Mutating a minibinder against a NO VEIN domain-containing protein

The target is a NO VEIN domain-containing protein from Streptosporangiaceae.

Target sequence: MRAAQALGIDADQAFRHVHLAWKKVDLELRKRIGAAGEAALVELLRSSVAARVEHVSTYSDAYGYDIELFDASFQLHIEAKATLRRHRLTLFLSRHEYETMMHDPAWQLVAVHLSEDLRAEAICSVPAEWIQENVPSDHGFSGRWESCRLNIPPSQVTSGIPRLAPLFLDSRAPAIDGRVRW

Starting binder: SAEAVNPGDPMSREDQLDLAIDVTIAQGDLDAYLDALTSREDMELALEAVEEARDEVGEEKANEVLSLIREKMQ

Predicted starting complex, target first:
Amino acid sequence: MRAAQALGIDADQAFRHVHLAWKKVDLELRKRIGAAGEAALVELLRSSVAARVEHVSTYSDAYGYDIELFDASFQLHIEAKATLRRHRLTLFLSRHEYETMMHDPAWQLVAVHLSEDLRAEAICSVPAEWIQENVPSDHGFSGRWESCRLNIPPSQVTSGIPRLAPLFLDSRAPAIDGRVRW
Amino acid sequence: SAEAVNPGDPMSREDQLDLAIDVTIAQGDLDAYLDALTSREDMELALEAVEEARDEVGEEKANEVLSLIREKMQ
């Protein structure tokens, strides 16, 4: 800060440069963790449930979810959120994902706990009702939110993806059916 | 609880701690994190964050990262 002030750079401008560097590292890490979580969940699903699995986020972010499971009469649209943290479920949700949730009864947020080697260790389902009751307000002078941080109590989640129970294979991984608690 | 997040906002203290924890756990981005520490203020904040994370990340990983930060401060 002192050198920036001496060179005519105010403290606010120098502060922004520091935050940009850290923010870039954070964004790249979240991108890598997110991609690993999506890939790990797709692998888990393909080996555990009797449905077609399409990783739609590999070619478009317009869907408002990452993974589609389907067969003749079943459909599930999964938004995958990955974390390295064991005792804290803090996830970021975009406005587009939230609006997709509100209009798509097949939408389900699934959190993925990744190991340090970026392998899926546990998964849980976050109920849409909790999300709807807890997102920030659109009203007042602050206006409409476009992204939000959700701090989700562990008591509000269900381990595994119970909606898939009719399609579970006998060979399914324990994480999918809730045998591995979040 | 939930709170709105703007992409242009500076990282909060909580965000800085989360980043330190995540890079200490996974370590795939540790070099980039260390390279972003360019001032003594940054290095002191990073030391504080990793020290606060010690119980979550474990003694060995915390000490490893702390040592690397201290080397940069020399």
């Amino acid at each position: 800060m002192r050198a920036a002030q001496a060179l005519g750079i105010d403290a606010d401008q120098a502060f922004r440069h520091v935050h940009l560097a850290w923010k870039k590292v954070d964004l790249e890490l979240r991108k890598r963790i997110g991609a690993a979580g999506e890939a790990a969940l797709v692998e888990l699903l393909r080996s555990s449930v009797a449905a077609r699995v399409e990783h739609v986020s590999t070619y478009s972010d317009a869907y408002g979810y990452d993974i589609e499971l389907f067969d003749a009469s079943f459909q599930l649209h999964i938004e995958a959120k990955a974390t390295l943290r064991r005792h804290r479920l803090t996830l970021f949700l975009s406005r587009h994902e939230y609006e997709t949730m509100m209009h798509d009864p097949a939408w389900q947020l699934v959190a993925v706990h990744l190991s340090e080697d970026l392998r899926a260790e546990a998964i849980c389902s976050v109920p849409a009702e909790w999300i709807q009751e807890n997102v920030p307000s659109d009203h007042g002078f602050s206006g409409r939110w476009e992204s939000c941080r959700l701090n989700i109590p562990p008591s509000q989640v269900t381990s595994g993806i119970p909606r898939l129970a009719p399609l579970f294979l006998d060979s399914r991984a324990p994480a999918i059916d809730g045998r591995v608690r979040w | 609880s939930a709170e709105a997040v703007n992409p242009g906002d500076p990282m909060s203290r909580e965000d800085q701690l989360d980043l330190a924890i995540d890079v200490t756990i996974a370590q795939g981005d540790l070099d980039a994190y260390l390279d972003a520490l360019t001032s003594r203020e940054d290095m002191e904040l990073a030391l504080e964050a990793v020290e606060e994370a010690r119980d979550e990340v474990g003694e060995e990983k915390a000490n490893e990262v702390l040592s690397l930060i201290r080397e940069k401060m020399q």

All effects described here come from evaluating the interface in computationally predicted structures, so neither the structures nor the outcomes are measured.

1. The first variant combines G8E, A36D and L45W in the starting binder, and the predicted effect is strongly negative. In the parent, A36 on helix 2 rests against the target's A21, while G8 and L45 only graze target K23 and W22, respectively. The variant cannot be placed reliably on the target. A carboxylate beside a nonpolar alanine is a plausible problem, but any of the mutations could be responsible. The starting design remains the parent.

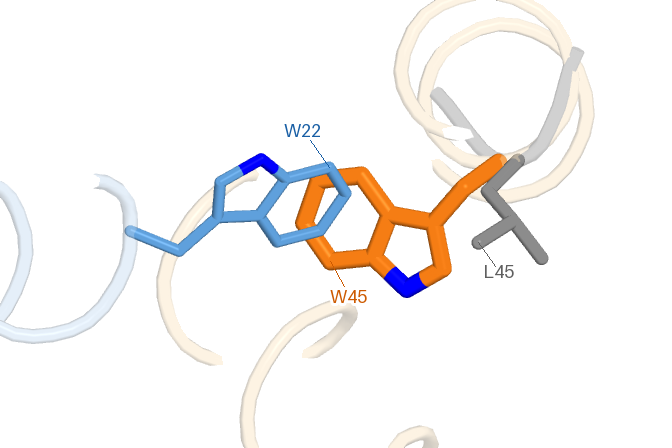
L45W near target W22, with the variant superimposed on the parent's pose, the old side chain in gray, the new one in orange and the target in blue. In every panel, a dashed line is a polar contact in that particular model; the text counts only contacts that most of the models share.

2. A36R alone has a large negative predicted effect. The arginine lies against target V25 instead of A21, and binder L45 gains contact with target W22. A long, charged side chain may be a poor match for this nonpolar stretch of target helix. A36 stays.

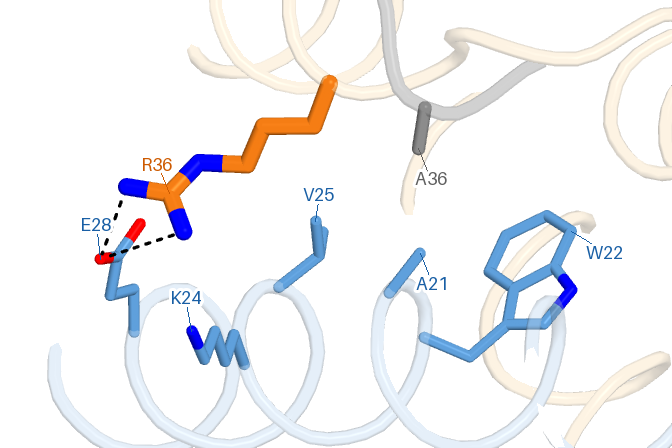
A36R with target A21, W22, K24, V25 and E28.

3. For I21E, on helix 1, the predicted effect is strongly negative. The parent's isoleucine leans on target R85. Glutamate could in principle pair with that arginine, yet no dependable binding mode emerges. Perhaps the nonpolar contact matters more, since binder D18 and E56 already supply R85 with acidic partners. The mutation is dropped.

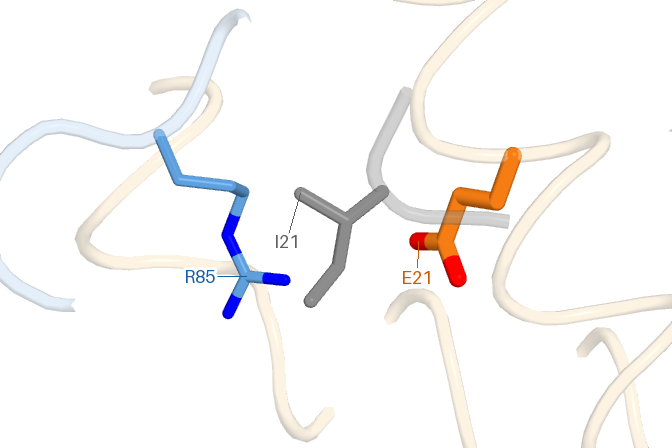
I21E beside target R85, with the variant superimposed on the parent's pose.

4. A36Y also comes out strongly negative in the prediction. Tyrosine keeps the contact with target A21, extends to W22 and V25, and hydrogen bonds to the W22 backbone. Those added contacts do not explain the loss. Taken with A36R, the result suggests that this position prefers a small residue, and the parent is unchanged.

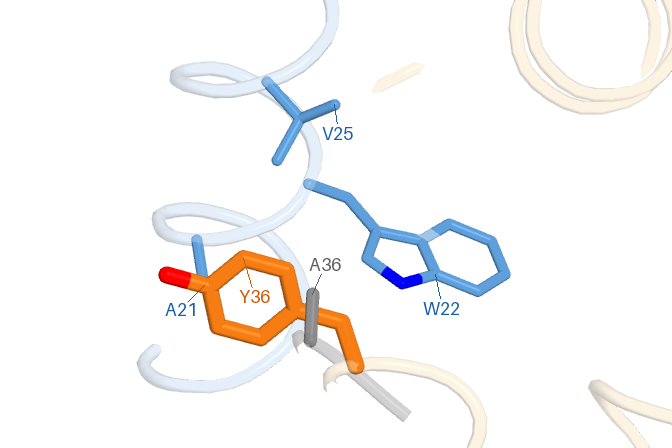
A36Y with target A21, W22 and V25.

5. Together, A4I, D29Q and Y33D have a large negative predicted effect. In the parent, A4 on the N-terminal strand touches target P136, loop residue D29 forms a salt bridge with target R32, and Y33 brushes target W22 and V25. The variant's placement is uncertain, so crowding at the strand, loss of the charge pair and a new acid near a nonpolar patch all remain possible causes. None of the mutations is kept.

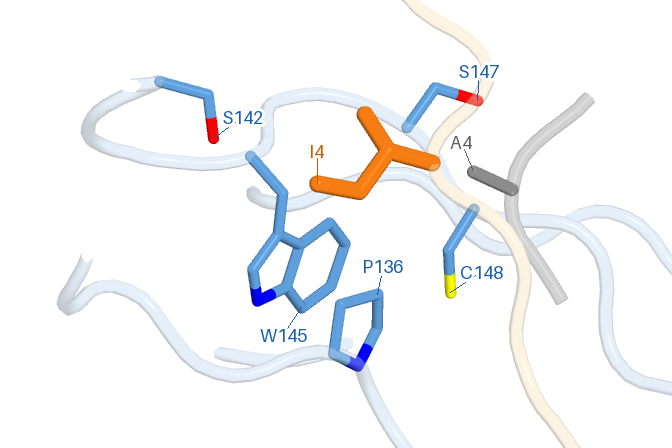
A4I with target P136, S142, W145, S147 and C148.

6. With M11W, in the loop before helix 1, the predicted effect is positive. Methionine sits against target W22, K23 and D26. Tryptophan retains these neighbors and also reaches H19, although binder A36 loses its contact with target A21. A broad, rigid ring probably covers this face of the target helix better than a flexible chain does. This variant becomes the parent.

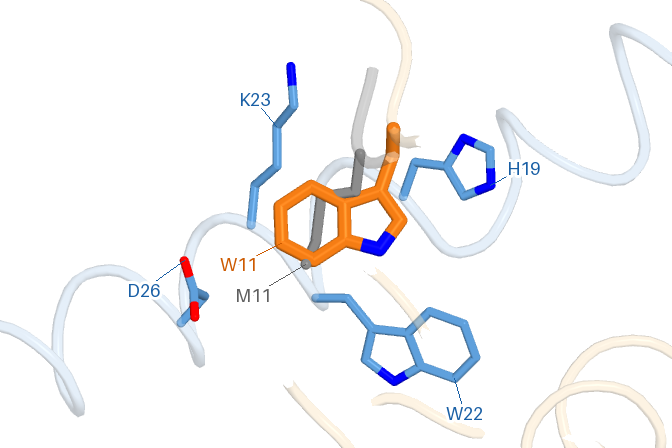
M11W with target H19, W22, K23 and D26.

7. On the new parent, D29M gives a strongly negative predicted effect. Methionine still touches target L29 and R32 and adds E28, but it cannot form the aspartate's salt bridge to R32. Leaving that arginine without its polar partner may cost more than the variant gains, even with a new backbone hydrogen bond from binder Q27 to target E116. The variant is set aside.

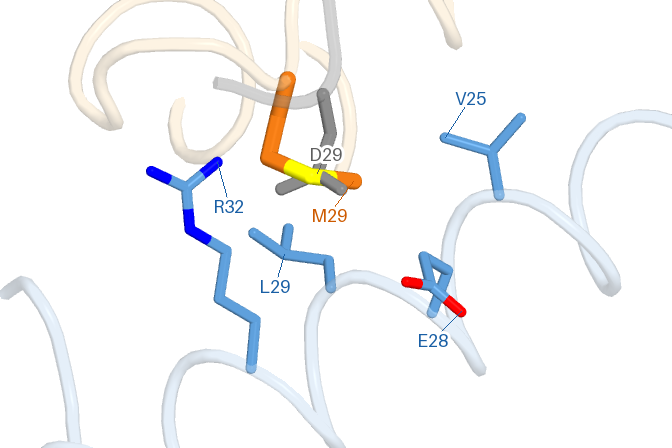
D29M with target V25, E28, L29 and R32.

8. The predicted effect of D22N, on helix 1, is positive. The aspartate forms a salt bridge with target R85 but also lies close to the negatively charged target D26. Asparagine keeps the packing against target L29 and L84 and has neither charge interaction. Relief from repulsion seems to outweigh losing both that bridge and the one from binder D18 to target R88. N22 joins W11 in the parent.

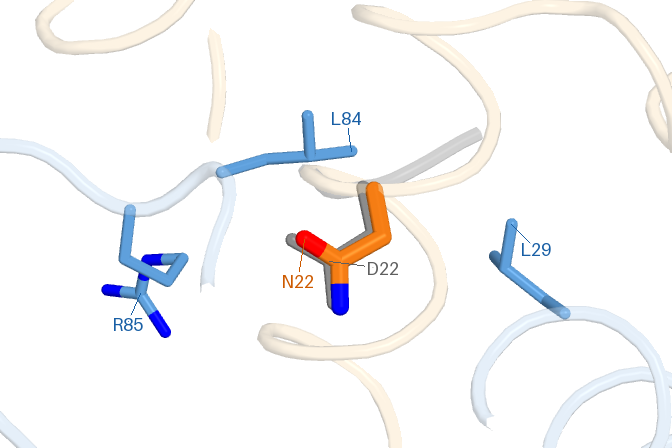
D22N with target L29, L84 and R85.

9. A26Y, D29M and A49L arrive together, and their predicted effect is positive. Binder A26 hardly reaches the target, whereas Y26 lies against target L29, R32 and L118 and hydrogen bonds to R32. M29 trades its salt bridge for packing across target V25, E28, L29 and R32. On helix 3, L49 meets target W22, where alanine has no steady contact. Since D29M alone is harmful in variant 7, tyrosine may be taking over as the polar partner of R32, or the other mutations may simply outweigh its cost. No single mutation can be credited, and all three pass into the parent.

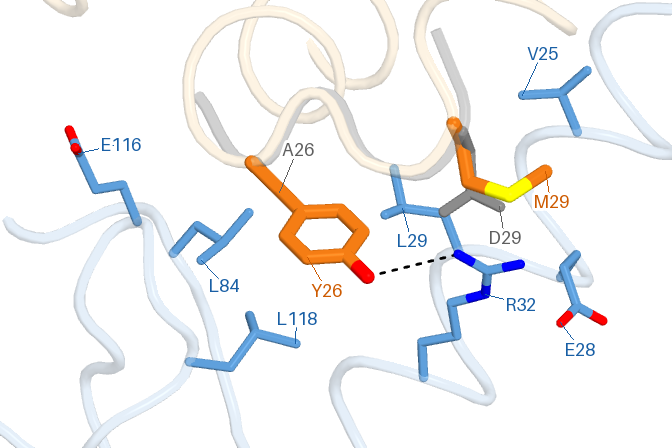
D29M and A26Y with target V25, E28, L29, R32, L84, E116 and L118.

10. L45I, on helix 3, is predicted to be about neutral. Leucine contacts target W22, while isoleucine contacts target R16, and binder D9 loses its backbone hydrogen bond with target K23. Either aliphatic shape appears acceptable here. The parent keeps L45.

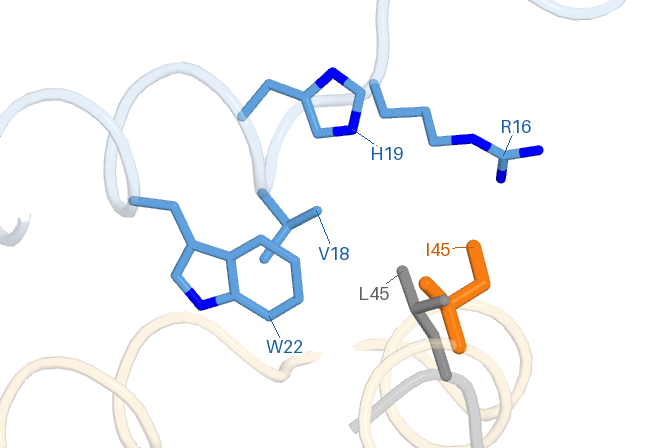
L45I with target R16, V18, H19 and W22.

11. Combining A2V, P10K and E56A has a strongly negative predicted effect. The parent's A2 fits against target L150, P10 skims target K23, and E56 pairs with target R85. The variant yields no trustworthy arrangement to compare. Extra bulk on the strand, a lysine near another lysine and removal of the acid could each contribute. The parent stands.

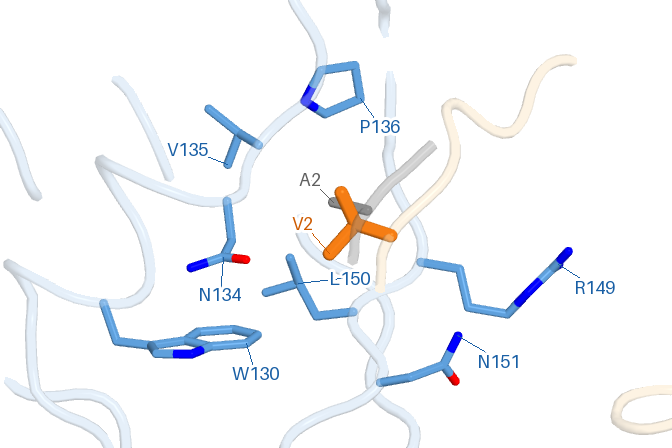
A2V with nearby target residues, including V135, P136, R149, L150 and N151.

12. For A2V with I25D and L37V, the prediction is again strongly negative. All three alter packing residues: A2 against target L150, I25 against target L84 and E116, and L37 against target W22. No reliable complex is predicted. An aspartate beside target E116 could be repelled, and A2V is suspect because variant 11 shares it, but neither is tested alone. The variant is discarded.

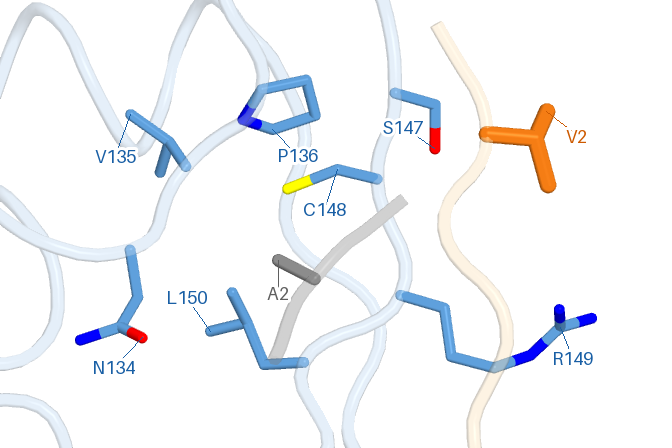
A2V superimposed on the parent's pose, with target residues including V135, P136 and L150.

13. D18W, I25H and Y26L, all on helix 1, have a negative predicted effect. W18 exchanges the salt bridge with target R85 for contact with target L29, R30 and F92. H25 keeps the isoleucine's neighbors and adds a hydrogen bond to target E116. L26 touches target L84 and L118 but gives up L29 and R32, including the hydrogen bond. Binder E14 also loses its bridge to target R88. The lost polar contacts with arginines may outweigh the gains, and the parent is retained.

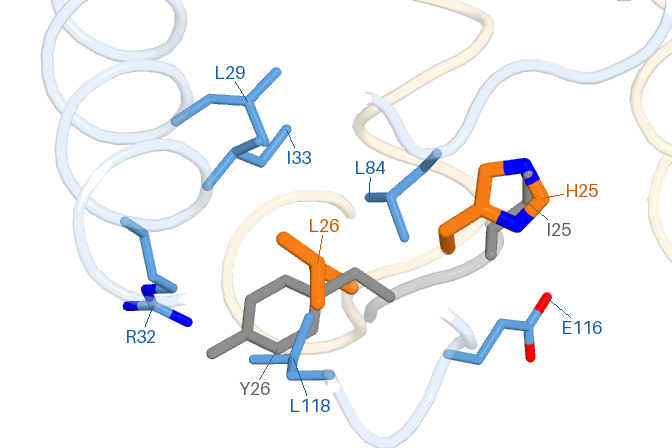
Y26L and I25H with target L29, R32, I33, L84, E116 and L118.

14. N22S makes essentially no predicted difference. Serine only just reaches target L29, L84 and R85, whereas asparagine packs against both leucines. This supports the idea that D22N helps by removing a charge, with the amide itself mattering little. N22 stays.

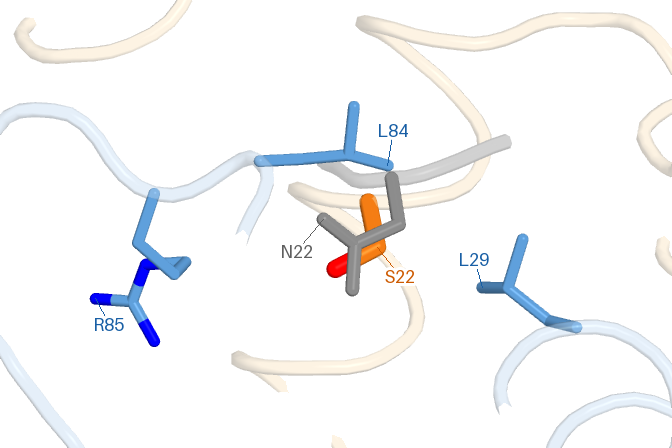
N22S with target L29, L84 and R85.

15. With W11F, the predicted effect is roughly neutral. Phenylalanine holds target W22, K23 and D26 but loses H19, while binder Q16 gains contact with target W22. Because methionine has the same neighbors as phenylalanine, the benefit at this position probably comes more from an aromatic ring than from reaching H19. The parent keeps W11.

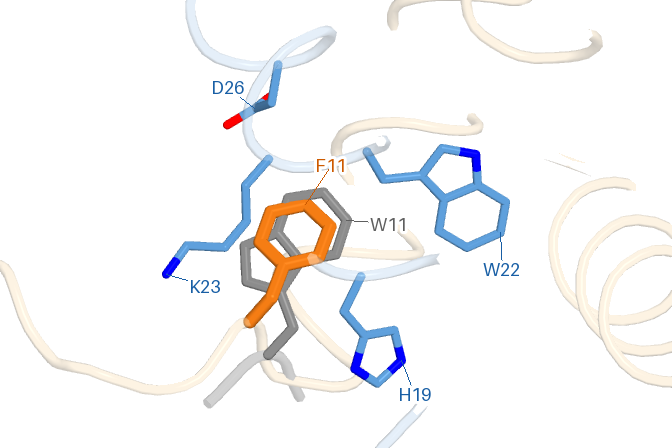
W11F with target H19, W22, K23 and D26.

The best design overall is variant 9, carrying M11W, D22N, A26Y, D29M and A49L. Its predicted improvement over the start is large, and its interface is modelled with confidence.

Final binder: SAEAVNPGDPWSREDQLDLAINVTIYQGMLDAYLDALTSREDMELALELVEEARDEVGEEKANEVLSLIREKMQ

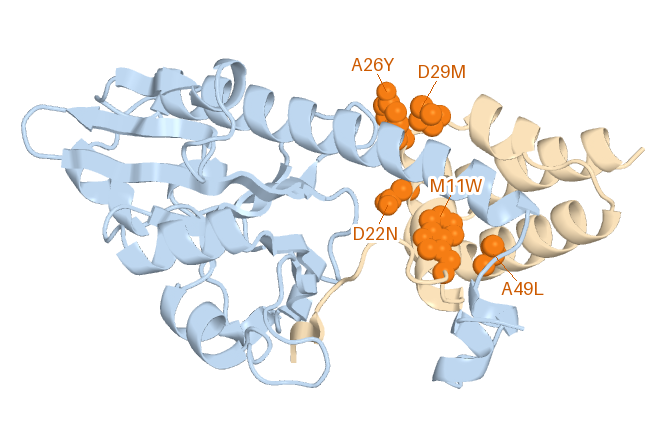
The final complex, with the target in pale blue, the binder in pale orange and the side chains that differ from the start as orange spheres.

Against this target, the predictions favor an aromatic residue at binder position 11, next to target W22 and K23, and a neutral polar residue at 22, near target D26. They also favor Y26, M29 and L49 as a set, which adds packing along the target helix from W22 to R32 while keeping a hydrogen bond to R32. The best design retains an N-terminal strand paired with target S147, R149 and N151, with small alanines at 2 and 4. It also keeps nonpolar I21, I25 and L37, and the acids E3, E14, D15, D18 and E56 facing target R85, R88 and R149. Of these retained residues, only I21 is tested alone.

The predictions disfavor bulky residues at binder position 36, acids at 21 or 22, and removing D29 without giving target R32 another polar partner. Added contacts alone do not guarantee better predicted binding.